Engineer: The starting design is a nanobody against indole-3-glycerol-phosphate synthase from an unclassified Sulfurovum.

Target: MKIFGHKWIPSASFYKINILEDIQRTPPNGILLFNSLKEDIEYIDYCLKNALLLAIEVEDITEAIFANALGIKYIFIESHNAKEIMSIAQHYLFDTQILVKIISIEEIESLAKIGVDGVVFSEAIKH

Nanobody: QVQLQESGGGLVQAGGSLRLSCAASGSDSIIFPMGWYRQAPGKLRELVAAISLRGKIKYADSVKGRFTISRDNAKNTVYLQMNSLKAEDTAVYYCNAAAVVGLEVGEYWGQGTQVTVSS

Predicted starting complex, target first:
């Protein structure tokens, strides 16, 4: 399990992208975080063609499958969906890694039992 | 549409080897996992091996160490090298792939190829 944004464990940061200019402001070693596959698909396609590391927020199984097929590195999911989405990710042998945003370390044990690929504290998410 | 073309099945003696191939074709598609399932008469279909677009691999426990899956992404082709074949490996082997075609996600299956292992 990967842990992002905890002071004991070095990690990359996710940089929220709301407009095109946000991409240019992101440090070279940052991960670009998009809000929606549908709304940002042209920006996402550009970033993938340029080998940039991406994350997107997904709300359902279809978006998760599309993210994996497109080669997106990370997806952010809500914890209530984690069990179902991890089952799909295992069935389709996802290369895309499944991350859950958390508030406290107490959430780690249950998410680890579900088998998510990582957890993200708010400190790792930059704007 | 994705079409899967299987080859390499046949009759082989126990302890022998076969190599299965499955080529995927279809314009404007992204094919991400490919793999093999098998079904013996009177039994449920089971996963044999699967390989992701980036080379992550999964095997059924019954074939680990004997079967090797590999993939050629330039040809959209998956291979199953089957060594040390046993009578219980006798089954119809089906190629399977998942793909995005246009705006839809689908699973696709080959017609199956018979593998028969004789004593």

How does it sit?

Analyst: Structures and mutation effects here are computed, inferred from modelled interfaces rather than measured. Numbering is sequential along each chain, not an antibody scheme.

In the binder's CDR1, I30 and F32 rest on target A69, and F32 and P33 on Y92. CDR2 meets a target loop: S52 and the R54 backbone hydrogen-bond to D95, K56 bonds to the F94 backbone, and S52 and K56 lie against L93. In CDR3, A98 touches target Y92, V100 covers F66 and A69, V105 meets I65, and E107 hydrogen-bonds to H91.

Engineer: What does K58R/L103D do to the binder?

Analyst: It is predicted to boost binding and becomes the current lead. In CDR2, K58 only grazes target L93, whereas R58 hydrogen-bonds to the Q90 backbone. Position 103 in CDR3 skims target F66 either way. Arginine's longer reach is a plausible cause, though the mutations arrive together.

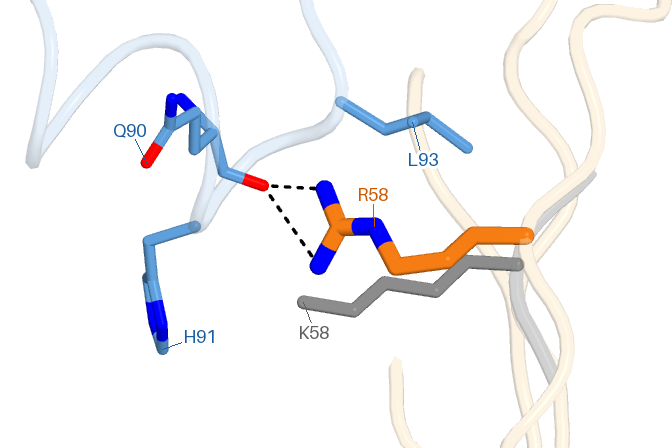
K58R near target Q90, H91 and L93, with the old side chain gray, the new one orange and target residues blue. The close-ups each come from a single predicted structure, whose polar contacts are dashed; only those that persist from model to model count as bonds in the text.

Engineer: How about R54P/E107D on that lead?

Analyst: Predicted binding diminishes sharply, and no reliable pose emerges. Proline lacks the backbone NH that R54 probably offers target D95, while aspartate may be too short to reach H91 as E107 does. Either could be responsible.

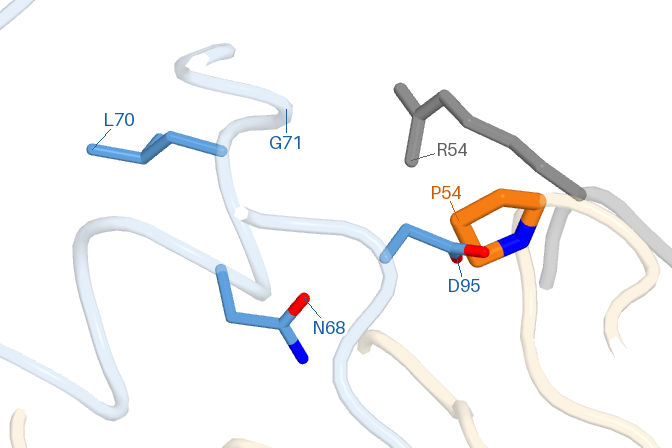
R54P laid onto the earlier design's pose, near target N68, L70, G71 and D95.

Engineer: And A50W/S52F, both in CDR2?

Analyst: This variant is predicted to diminish binding greatly, and its placement is uncertain. Two small residues beside target L93 become bulky aromatics, which may crowd the loop. Phenylalanine also cannot make S52's hydrogen bond to D95.

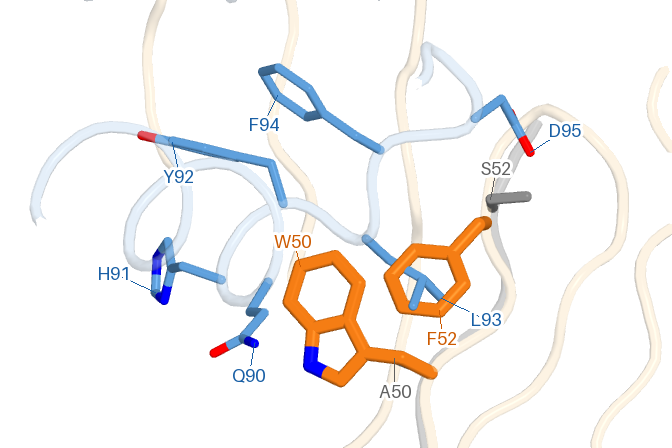
S52F and A50W laid onto the earlier design's pose, beside target Q90 through D95.

Engineer: What happens with L53F/I57Y?

Analyst: Binding is predicted to diminish steeply, with no dependable pose. Binder L53 only brushes target D95 and I57 has no consistent contact, so the contacts don't explain the loss.

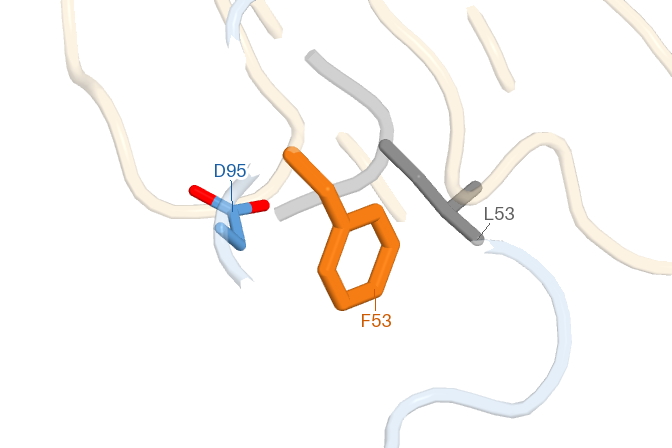
L53F beside target D95.

Engineer: What about I51P/D103T?

Analyst: The prediction is greatly diminished binding, without a settled pose. Binder I51 and D103 hardly reach target L93 and F66, respectively. Proline might distort the strand leading into CDR2, but that is conjecture.

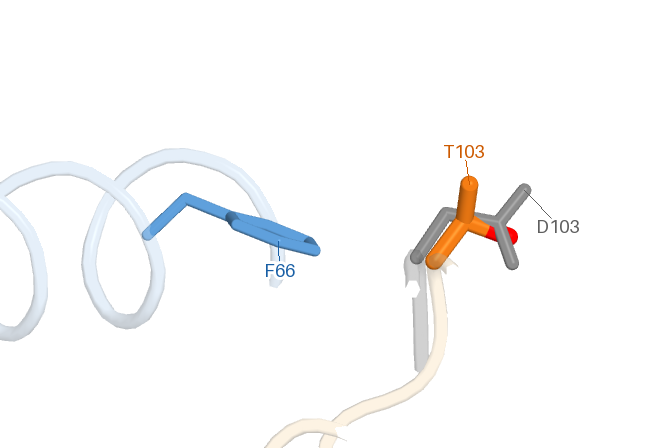
D103T laid onto the earlier design's pose, near target F66.

Engineer: How does A98E/V100I fare in CDR3?

Analyst: It is predicted to diminish binding severely, and the complex has no trustworthy arrangement. In the lead, A98 sits against target Y92 and V100 against F66. Glutamate brings bulk and charge to a close nonpolar contact, which seems the harsher change, though isoleucine may contribute.

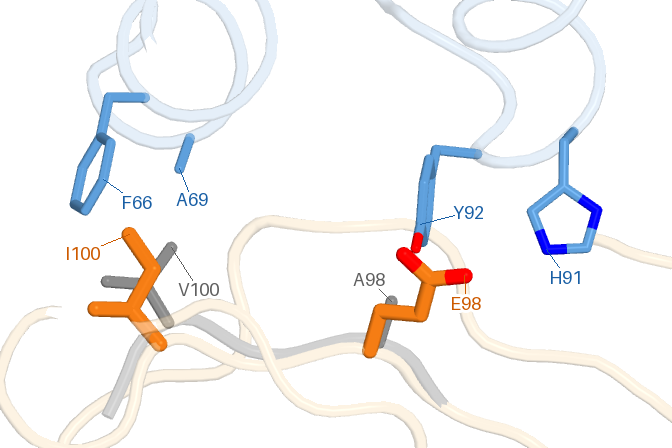
V100I and A98E laid onto the earlier design's pose, near target F66, A69, H91 and Y92.

Engineer: What comes of P33L/L53K?

Analyst: A large boost in binding is predicted, making this the current lead. Binder P33 touches only target Y92, while L33 spans Y92 and L93. Where L53 just brushed D95, K53 hydrogen-bonds to the A69 backbone and uses its own backbone to bond to D95. Binder S52 loses its packing on L93, but the added nonpolar coverage and polar bonds plausibly outweigh that.

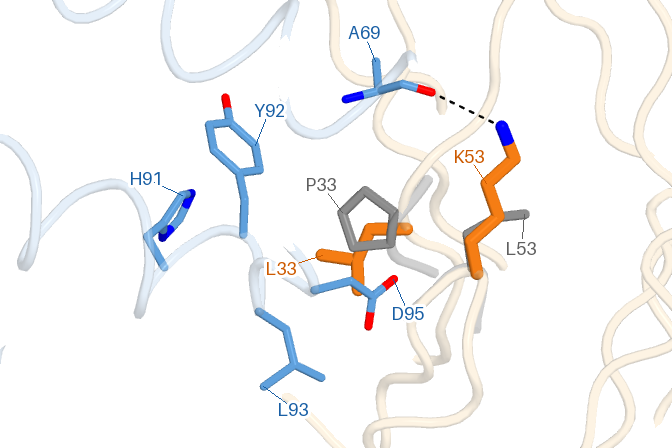
P33L and L53K with target A69, H91, Y92, L93 and D95.

Engineer: And S52H/E107M on this lead?

Analyst: Predicted binding diminishes greatly, leaving no convincing pose. Binder S52 bonds to target D95, while E107 bonds to H91 and lies against Y92. Histidine may be too large for serine's place, and methionine is a poor hydrogen-bond partner.

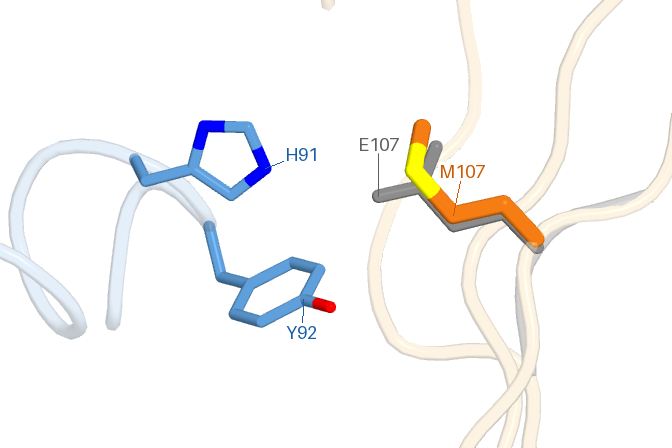
E107M laid onto the earlier design's pose, near target H91 and Y92.

Engineer: What is the effect of K56F/R58N?

Analyst: The pair is predicted to diminish binding. Binder F56 rests on target F94 and D95, giving up lysine's contact with L93 and its bond to the F94 backbone. N58 still touches L93 but loses the bond to Q90. The new aromatic packing apparently cannot replace what the long hydrogen-bond donors provide.

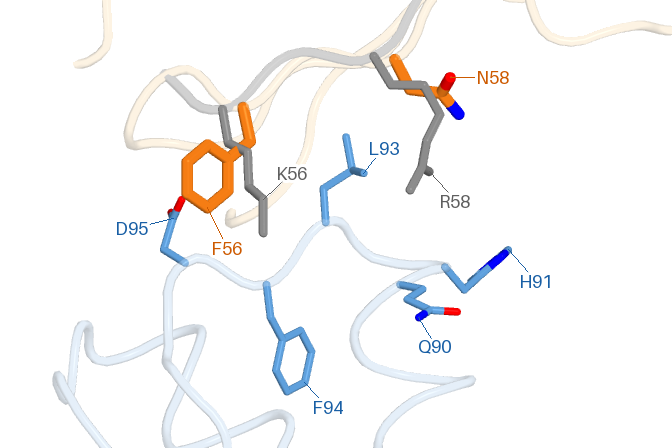
K56F and R58N with target Q90, H91, L93, F94 and D95.

Engineer: How about D103L/E107Y?

Analyst: Binding is predicted to diminish greatly. Yet binder L103 sits more fully on target F66, Y107 keeps the H91 bond and Y92 contact, and K56 gains packing on F94. The contacts don't account for this. Both mutations remove a negative charge, which may matter.

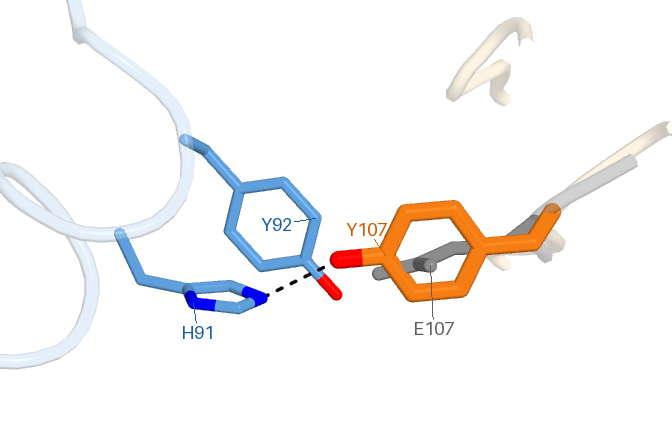
E107Y beside target H91 and Y92.

Engineer: What does R54N/V105I do?

Analyst: It is predicted to boost binding and takes over as the current lead. Binder R54 bonds to the target's G71 backbone but sits near the likewise positive K73. N54 sheds both interactions while keeping its backbone bond and packing with D95. I105 adds target T62 to valine's contacts with I65 and F66. Less repulsion, wider packing or both could explain the gain.

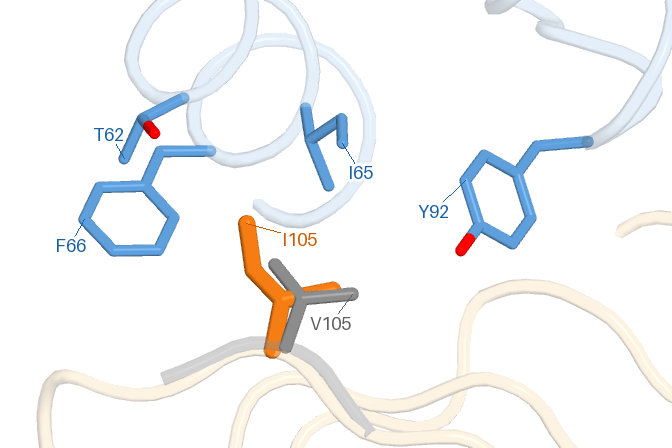
V105I with target T62, I65, F66 and Y92.

Engineer: And F32D/E107M from there?

Analyst: This variant is predicted to diminish binding drastically, and its pose is unresolved. Binder F32 bridges target I65, A69 and Y92, a largely nonpolar patch ill suited to aspartate. Methionine also forfeits E107's hydrogen bonds, which now reach both H91 and Y92.

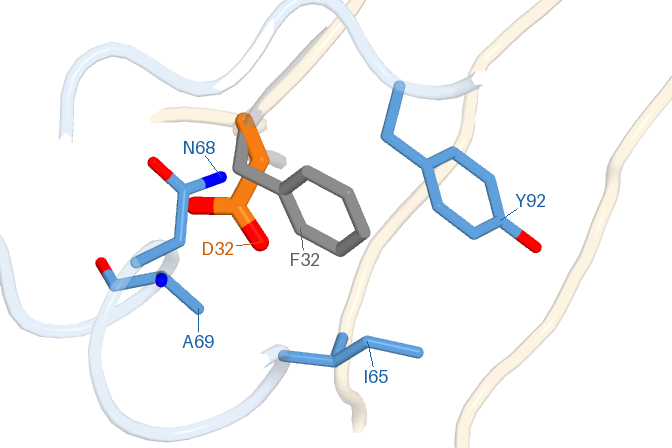
F32D laid onto the earlier design's pose, near target I65, N68, A69 and Y92.

Engineer: What about F32M/K56L?

Analyst: Greatly diminished binding is predicted, with no reliable placement. Methionine is nonpolar but lacks F32's flat ring against target Y92, and leucine cannot make K56's bond to the F94 backbone. Their shares of the loss can't be separated.

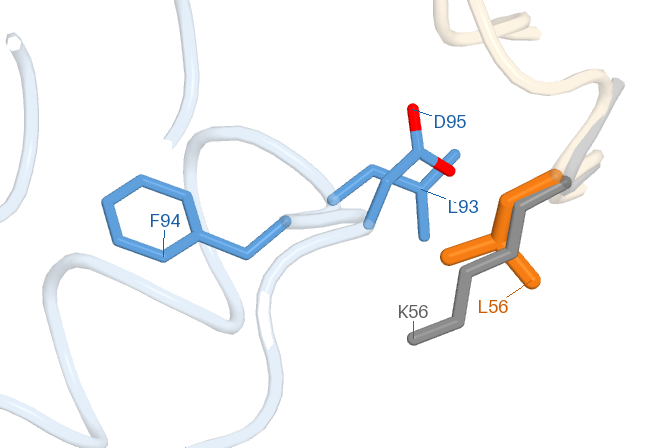
K56L laid onto the earlier design's pose, near target L93, F94 and D95.

Engineer: How does R58Q/A98V compare?

Analyst: It is predicted to diminish binding. Like asparagine, Q58 keeps target L93 but misses the Q90 backbone, supporting a role for arginine's reach. V98 still touches Y92, while binder I105 loses T62, perhaps because the added bulk shifts CDR3.

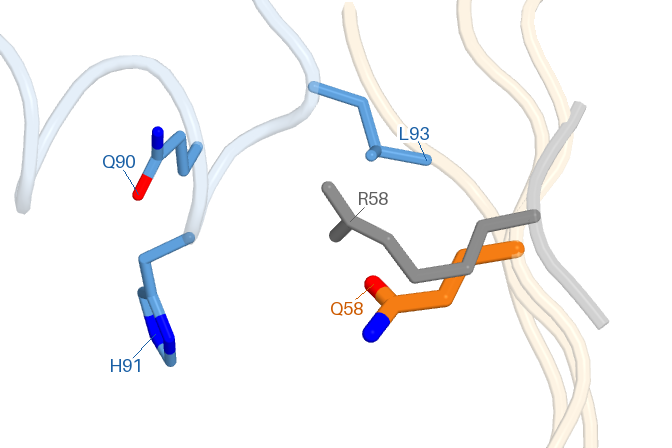
R58Q with target Q90, H91 and L93.

Engineer: And A50V/K53L?

Analyst: Predicted binding diminishes. Binder position 50 only grazes target L93 with either residue. Restoring L53 removes the bond to the A69 backbone and leaves faint contacts with A69 and D95. That suggests lysine contributes to the earlier gain, although A50V clouds the comparison.

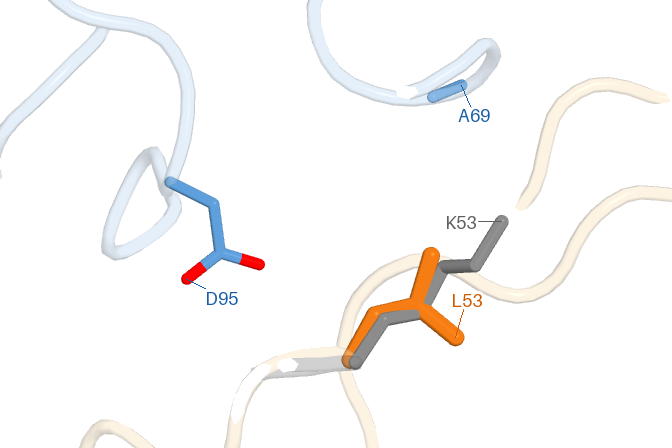
K53L near target A69 and D95.

Engineer: What happens with L33H/A98I?

Analyst: The variant is predicted to diminish binding greatly. Binder H33 keeps target Y92 and L93 and adds a bond to the Y92 backbone, and I98 stays on Y92. Binder S52 even regains L93, and R58 bonds to the H91 backbone. The contacts leave the loss unexplained, though burying polar histidine or crowding Y92 might be costly.

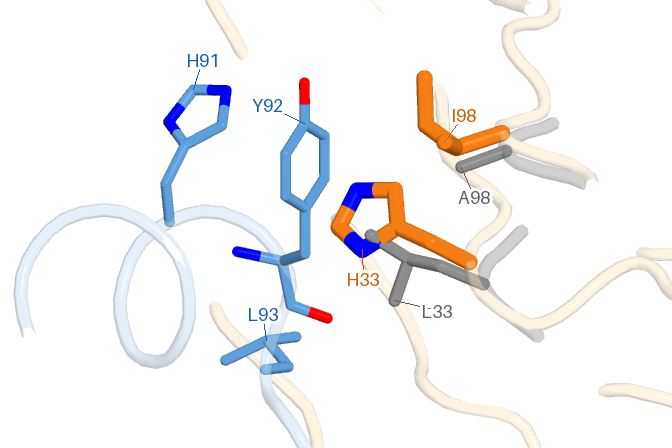
L33H and A98I with target H91, Y92 and L93.

Engineer: How about I30L/N54T?

Analyst: Binding is predicted to stay about the same, so the current lead stands. Binder L30 adds target L70 to its A69 contact. T54 keeps asparagine's interactions with D95 and adds a side-chain hydrogen bond. Both positions seem tolerant of these swaps, unless their effects cancel.

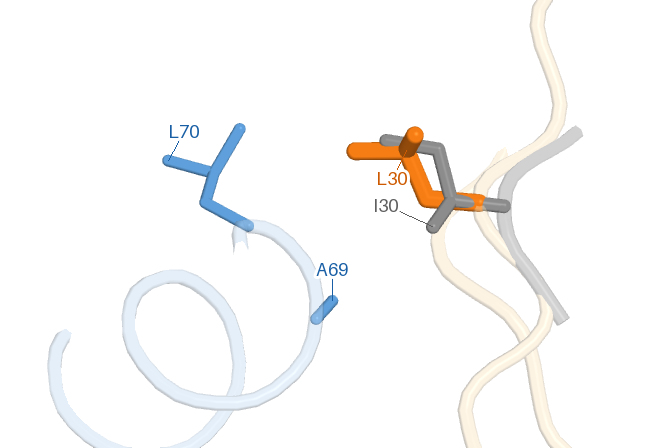
I30L beside target A69 and L70.

Engineer: Which design comes out best overall?

Analyst: The one carrying P33L/L53K/R54N/K58R/L103D/V105I. It is predicted to boost binding greatly over the start, and its interface is modelled with confidence.

Final sequence: QVQLQESGGGLVQAGGSLRLSCAASGSDSIIFLMGWYRQAPGKLRELVAAISKNGKIRYADSVKGRFTISRDNAKNTVYLQMNSLKAEDTAVYYCNAAAVVGDEIGEYWGQGTQVTVSS

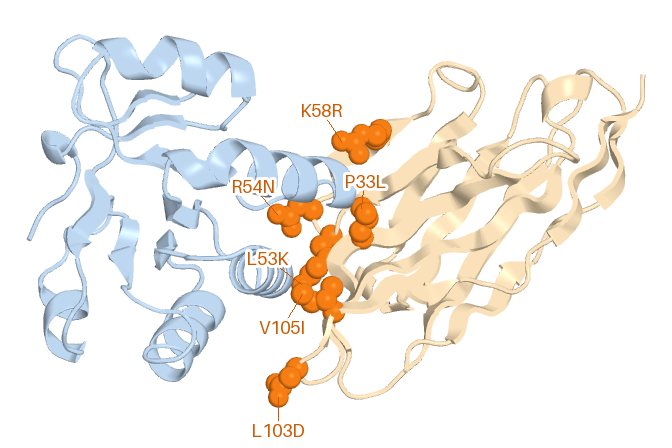
The whole final complex, with the target pale blue, the binder pale orange and side chains that differ from the start as orange spheres.

Engineer: So what does this target want from a binder?

Analyst: The predictions favor nonpolar coverage of its helical surface and the adjoining L93. Binder F32 lies across target I65, A69 and Y92, and L33 spans Y92 and L93. V100 and I105 cover F66, with I105 reaching T62, while A98 stays small against Y92.

Around that patch, they favor well-placed hydrogen bonds. Long donors at binder K53, K56 and R58 reach the target backbone at A69, F94 and Q90. Small S52 and the backbone at 54 engage D95, with neutral asparagine or threonine suiting 54, near target K73. E107 bonds to H91 and Y92, and every variant replacing it fares much worse.

They disfavor extra bulk at 50, 52 and 98, proline at 51 or 54, loss of the ring at 32, and shorter side chains at 58. Since every mutation comes paired, these single-position preferences remain inferences, and extra contacts alone do not ensure better predicted binding.